Mutating a minibinder against a MarR family transcriptional regulator from Anaerolineae

Target sequence: MSEETFVAALGEWIEVLMHYSMRRFLRHARERGLSMSHLGAIFHTHRAGGRGVTEIGEHLGVSSAAASQMLDRMVQQDLVMRSEDPKDRRVKRIVLTEKGQRILEECIRARRSWLNEVAGVFSDDEKQTIASALMLLTERVSQLSDTNNAMREFNP

Starting binder, 64 residues: MTKEQEKIVKEFSEKNFDFILEFLKENSKSLSEQTFEDEVKFFGSEEALALQFAKFFFEVNFGF

The predicted pose of the binder on its target:
Amino acid sequence: MSEETFVAALGEWIEVLMHYSMRRFLRHARERGLSMSHLGAIFHTHRAGGRGVTEIGEHLGVSSAAASQMLDRMVQQDLVMRSEDPKDRRVKRIVLTEKGQRILEECIRARRSWLNEVAGVFSDDEKQTIASALMLLTERVSQLSDTNNAMREFNP
Amino acid sequence: MTKEQEKIVKEFSEKNFDFILEFLKENSKSLSEQTFEDEVKFFGSEEALALQFAKFFFEVNFGF
């Protein structure tokens, strides 16, 4: 198999993953009134256990004023809440509410549901072959992430 | 994100720009209180919206 054919196969799989798996994530989020800006803020805040308004704005690439206005709407929707920073009560921190966290977890589960459907279209032998190939790919790609110089070799 | 991860995300968003925007348009209709156009305005451009989607995609799927 040529290197070009191998790279094309990888690219097509990434497109399939983006198209079908993320579609379920976004559809589930849309059914709950969440947009890309909401998801960016919620996921970023979740990963840190809480974020300042300025940090959220920087992550989204928008002004602090725009971020603050969006977050006020998200507070009204009970997705996030403002909390005081333990070290400085004048500093406000954004944290997920129980509702916000539950919605994020449901979106993550909805994304995973496509993977469960994919498993259902293969025989046991096919699952074994594909799983072995994916485990090898994951192992080798993880090694590339640890070594920046090795990663740049195959970008034609 | 590291500097290298930012480059990967940016290049992905540029290479897949049309696909990302059409995907977001298809998935923002009807039930969202915020339309595709409102999101473009919030982020400042279609390019910025596509970049934010790519960033989110890599964060969710690859831990960036």

The site was a mostly helical, hydrophobic surface. Binder helix 1 lay along target M18, M22 and L26, helix 2 met target S35, S37 and L60, and helix 3 covered target F25, M36 and F43. All structures and binding effects here were computed, not measured. Residues belong to the binder unless marked as the target's, and "the reference" means the best design so far, initially the starting binder.

Trial 1 was E59Y/F64L. In helix 3, E59 touched target F43 and hydrogen-bonded to target H59, while terminal F64 grazed target R47. The predicted complex was looser than the reference. Y59 lay against target F43 and R47, and the L64 backbone bonded to that arginine. Both positions 55 and 59 lost their bonds to target H59, which may have outweighed the gains.

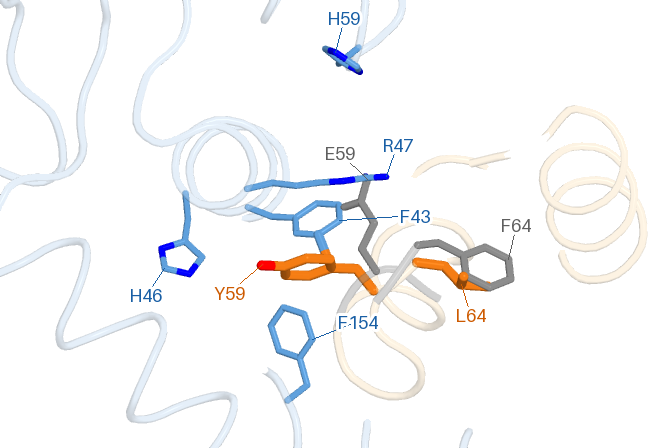
E59Y/F64L near target F43, R47 and H59, with old side chains gray, new ones orange and target residues blue. Here and below, any dashes link polar atoms that lie close in one sampled model; some don't hold up in repeat predictions, and the text doesn't count them.

Trial 2 was E39R, in helix 2. E39 hydrogen-bonded to target S35 and S37 and the backbone of target M36 and S37. The prediction was a large setback. No reliable pose emerged, but a long, positive side chain plausibly fits poorly where backbone amides welcome a carboxylate.

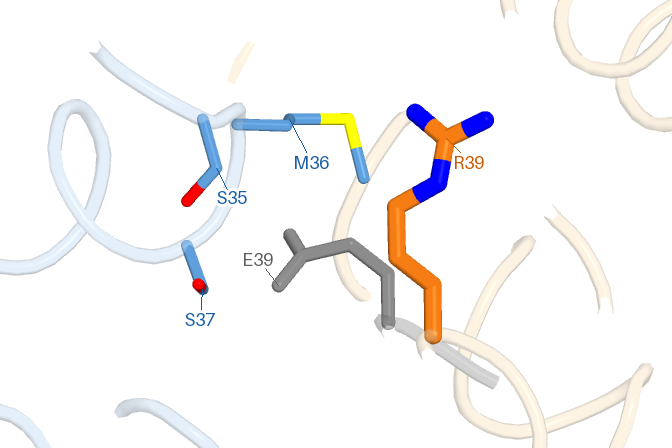
E39R beside target S35, M36 and S37.

Trial 3, L31A/E39T, changed the same glutamate and a loop leucine that rested on target R30. Predicted affinity stayed about level. A31 had no lasting contact and T39 only brushed target M36, so the glutamate's bonds appeared dispensable, at least in this pairing.

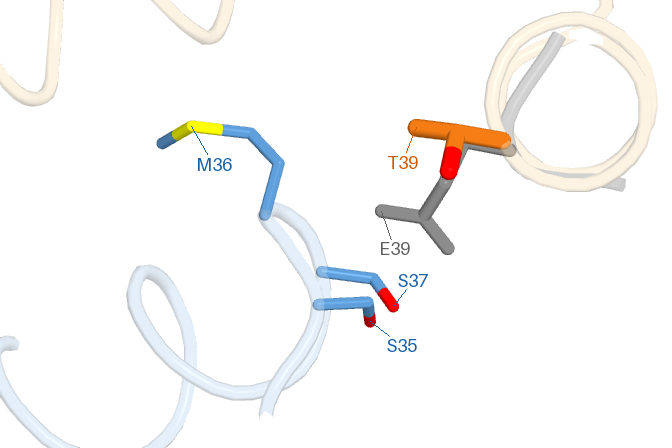
E39T beside target S35, M36 and S37.

Trial 4 was F19Y/E39L, replacing E39 along with a helix 1 ring that sat on target M18 and H19. The modelled complex was looser. Y19 kept target M18 and bonded to the backbone of target E15, while L39 made little contact. Leucine may suit that polar spot badly, though either mutation could be responsible.

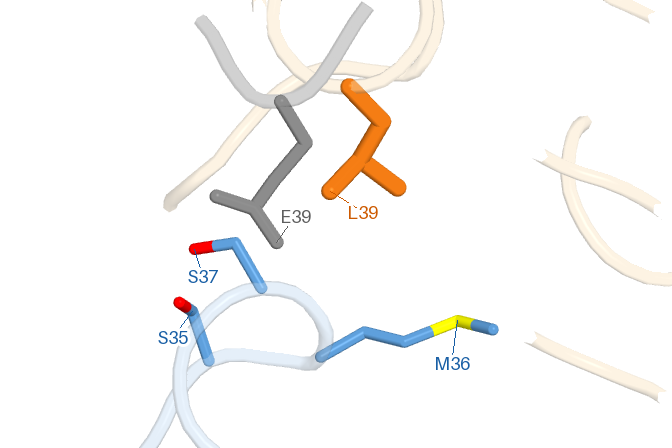
E39L beside target S35, M36 and S37.

Trial 5 was F56Y/E59Q. In helix 3, F56 nestled among target M22, F25, M36, L39 and F43, with E59 nearby on target F43 and H59. This was a predicted setback. Y56 touched only target M36 and G40, and Q59 lost the bond to target H59. Either the altered pocket fit or the missing bond could explain it.

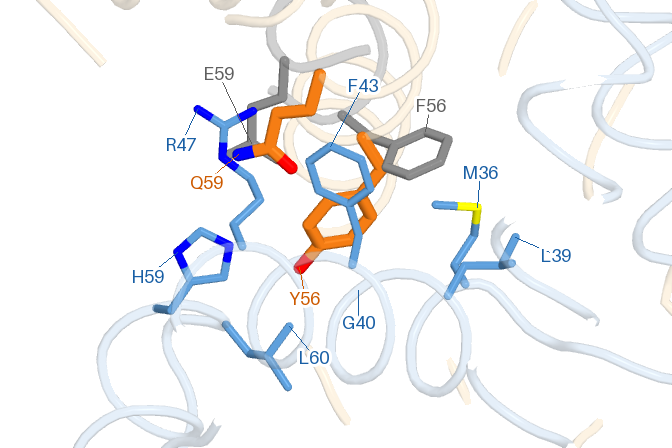
F56Y/E59Q with target M36, G40, F43 and H59.

Trial 6, E39L/F57Y, removed the glutamate by target S37 and changed a helix 3 ring lying on target M18 and M22. Computed affinity fell sharply. Y57 kept those partners, while L39 hardly reached the target serines. Lost polar contacts plus a hydroxyl in greasy surroundings may have added up.

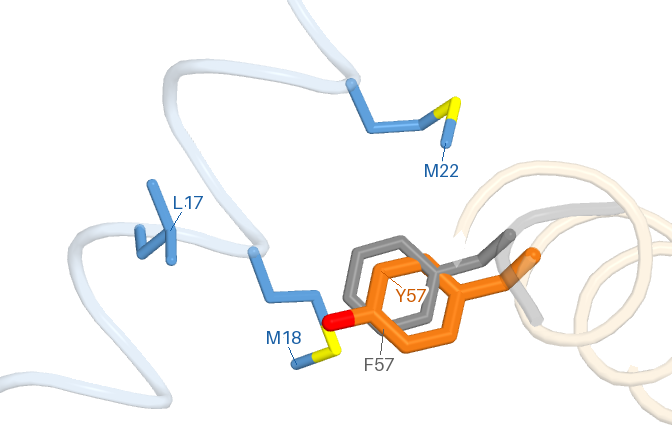
F57Y with target L17, M18 and M22.

Trial 7 was F42M/F56I. F42, in helix 2, spanned target S37, L60, V62, A66 and M70, and F56 filled the pocket by target F25. The result was a large predicted setback. The binder shifted, M42 retained only target V62 and A66, and I56 touched target F25, M36, L39 and G40. Reduced coverage at 42 is a plausible cause, but it was not isolated.

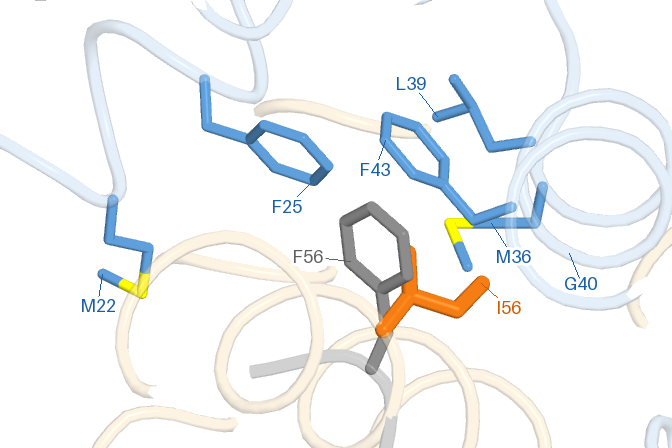
F56I among target M22, F25, M36, L39, G40 and F43.

Trial 8 was L31D/Q34M, in the loop where L31 touched target R30 and Q34 hydrogen-bonded to target S35. The complex was predicted to be about as tight as the reference. D31 skimmed target R30 and M34 leaned on target S35, suggesting that neither original contact mattered much.

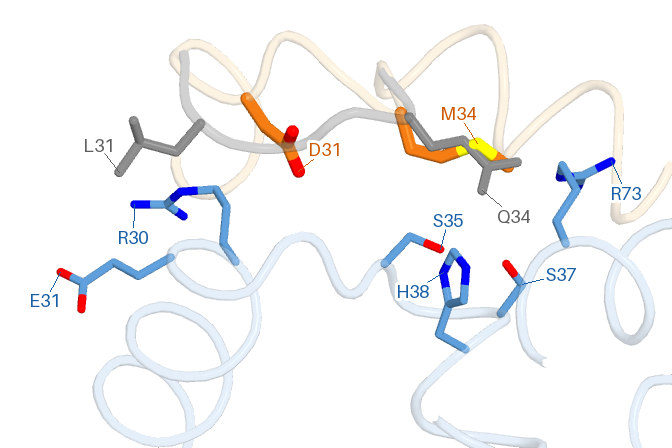
L31D/Q34M near target R30, S35 and H38.

Trial 9 was F23I, at a helix 1 position touching target H19, M22, R23 and L26. It was computed to be neutral. I23 kept all but the histidine, and the binder shifted, bringing F12 and F19 onto target M22 as F56 left it. The rearrangement may have compensated for the smaller side chain.

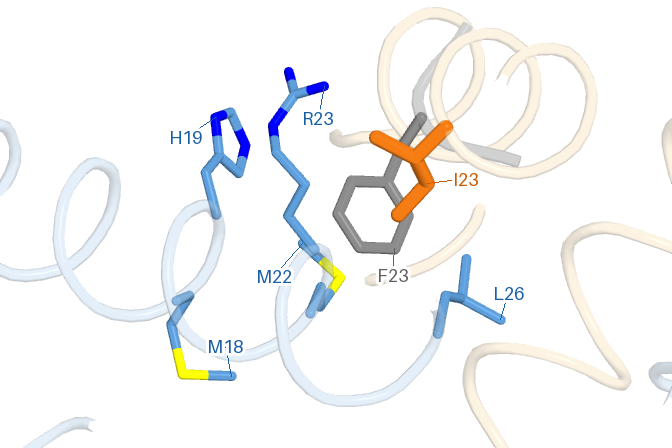
F23I with target H19, M22, R23 and L26.

Trial 10, I20M, lengthened a helix 1 residue that just reached target M18. Predicted affinity held steady. M20 settled against that methionine, apparently adding little to a patch already covered by aromatic rings.

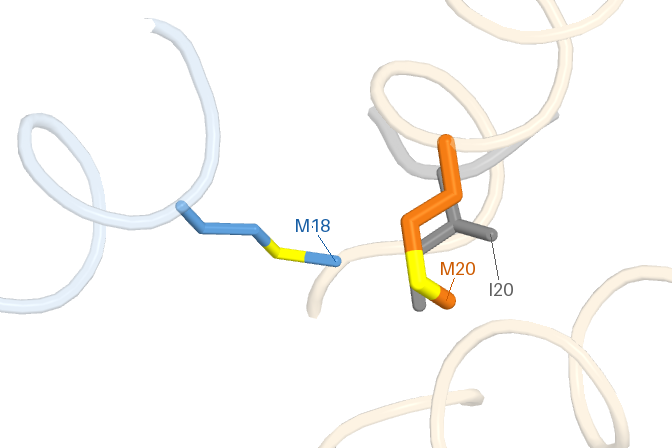
I20M beside target M18.

Trial 11 was E4Y/F42V. E4, early in helix 1, had no stable target contact, whereas F42 covered the patch around target V62. The modelled complex was looser. Y4 reached target L144, but V42 scarcely met target V62. As with methionine, losing the ring's broad coverage was probably costly.

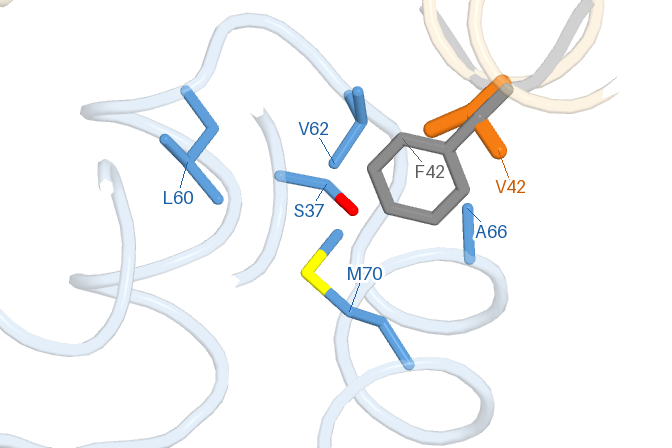
F42V with target S37, L60, V62, A66 and M70.

Trial 12 was L24V, at a helix 1 position with no persistent target contact. The prediction was a neutral change. Valine made none either, which likely explains the indifference.

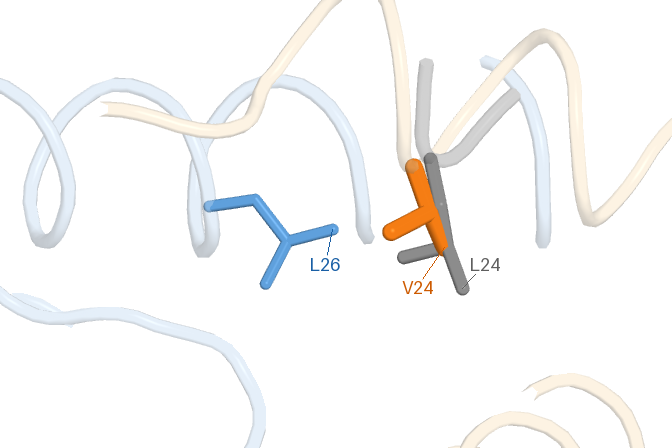
L24V near target L26.

Trial 13 was N27Y, late in helix 1, where asparagine only grazed target L26 and R30. Predicted affinity rose, and this became the reference. Y27 lay against both and hydrogen-bonded to the backbone of target R30 and L34, while E26 gained a salt bridge to target R23. The larger side chain probably bridged a gap that asparagine could not.

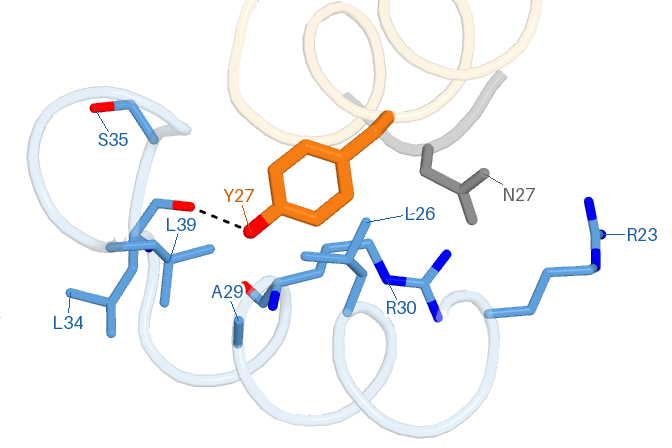
N27Y with target R23, L26, R30 and L34.

Trial 14 added F57Y alone to the N27Y design, in which F57 touched target L17, M18 and M22. The predicted complex was looser. Y57 bonded to the backbone of target I14 and M18 but lost target L17, and the E26 salt bridge disappeared. Burying the hydroxyl may have cost more than its bonds repaid.

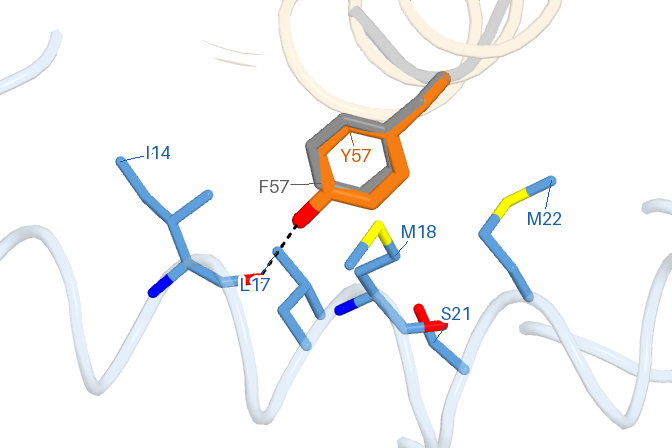
F57Y with target I14, L17, M18 and M22.

Trial 15 was Q34L/F56N. Q34 now had no steady partner, and F56 still sat among target M22, F25, M36, L39 and F43. The pair was a computed setback. L34 brushed target S35 and H38, while N56 touched target F25, L39 and F43 and bonded to the backbone of target M36 and G40. The binder shifted and lost the E26 salt bridge, perhaps offsetting those bonds.

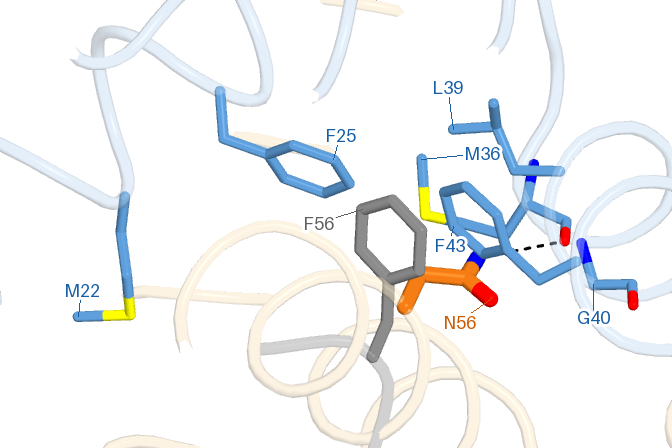
F56N among target F25, M36, L39, G40 and F43.

Trial 16 was F23I/F56N, replacing the ring on target R23 and L26 and the ring in that same pocket. Predicted affinity rose, so both mutations joined N27Y in the reference. N56 again bonded to the backbone of target M36 and G40. I23, F12 and F19 all gained target M22, and the E26 salt bridge survived, although Y27 lost its bond to target L34. F23I had been neutral in the starting binder and F56N unfavorable alongside Q34L, so the benefit may depend on the combination, with helix 1 covering the methionine that F56 vacated.

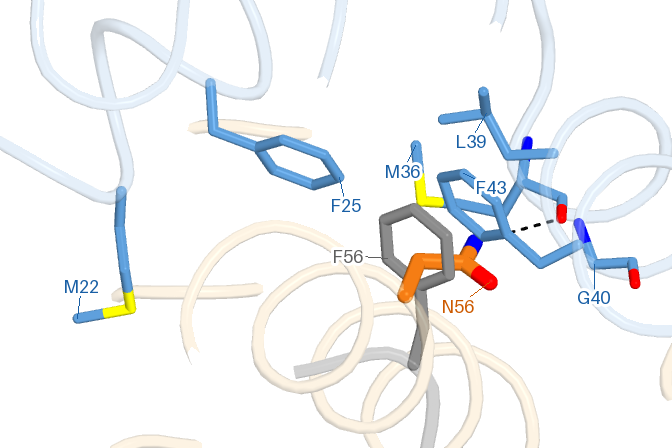
F56N with target M22, F25, M36, G40 and F43.

Trial 17 was T35S/E59K. Loop residue T35 had no lasting target contact, while E59 touched target F43 and now formed a salt bridge with target R47. The modelled complex was about as tight as the reference, so neither mutation was kept. The serine made no steady contact, and K59 still touched target F43. The contacts do not explain why losing the salt bridge cost so little.

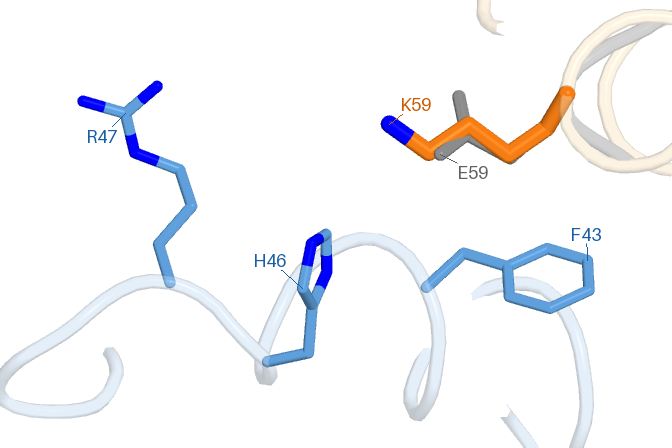
E59K near target F43, H46 and R47.

The best design overall was F23I/N27Y/F56N, predicted to bind far better than the start, with a confidently modelled interface.

Final sequence: MTKEQEKIVKEFSEKNFDFILEILKEYSKSLSEQTFEDEVKFFGSEEALALQFAKNFFEVNFGF

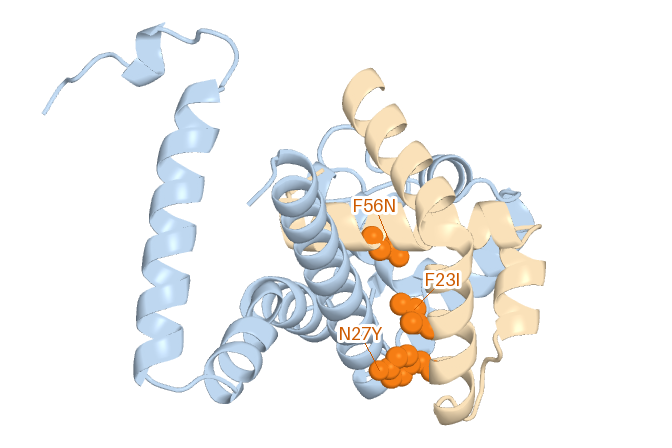
The final complex, with the target pale blue, the binder pale orange and the side chains changed by F23I/N27Y/F56N as orange spheres.

The predictions favored broad hydrophobic coverage with a few well-placed polar groups. On helix 1, that meant F12, F19 and I23 around target M22, a tyrosine at 27 reaching target L26 and R27, and E26 paired with target R23. The backbone bonds first made by Y27 were absent from the final model, so its packing looks the more dependable feature. On helices 2 and 3, phenylalanines at 42, 43, 53 and 57 carried much of the interface. Position 56 did best as an asparagine bonding to the target backbone, but only in the design that also had I23.

The predictions argued against shrinking F42, adding a hydroxyl to F57, or putting arginine at 39. Designs with leucine at 39 also fared poorly, whereas glutamate suited it and threonine was tolerated alongside L31A. The substitutions tried at 20, 24, 31 and 35 made little predicted difference.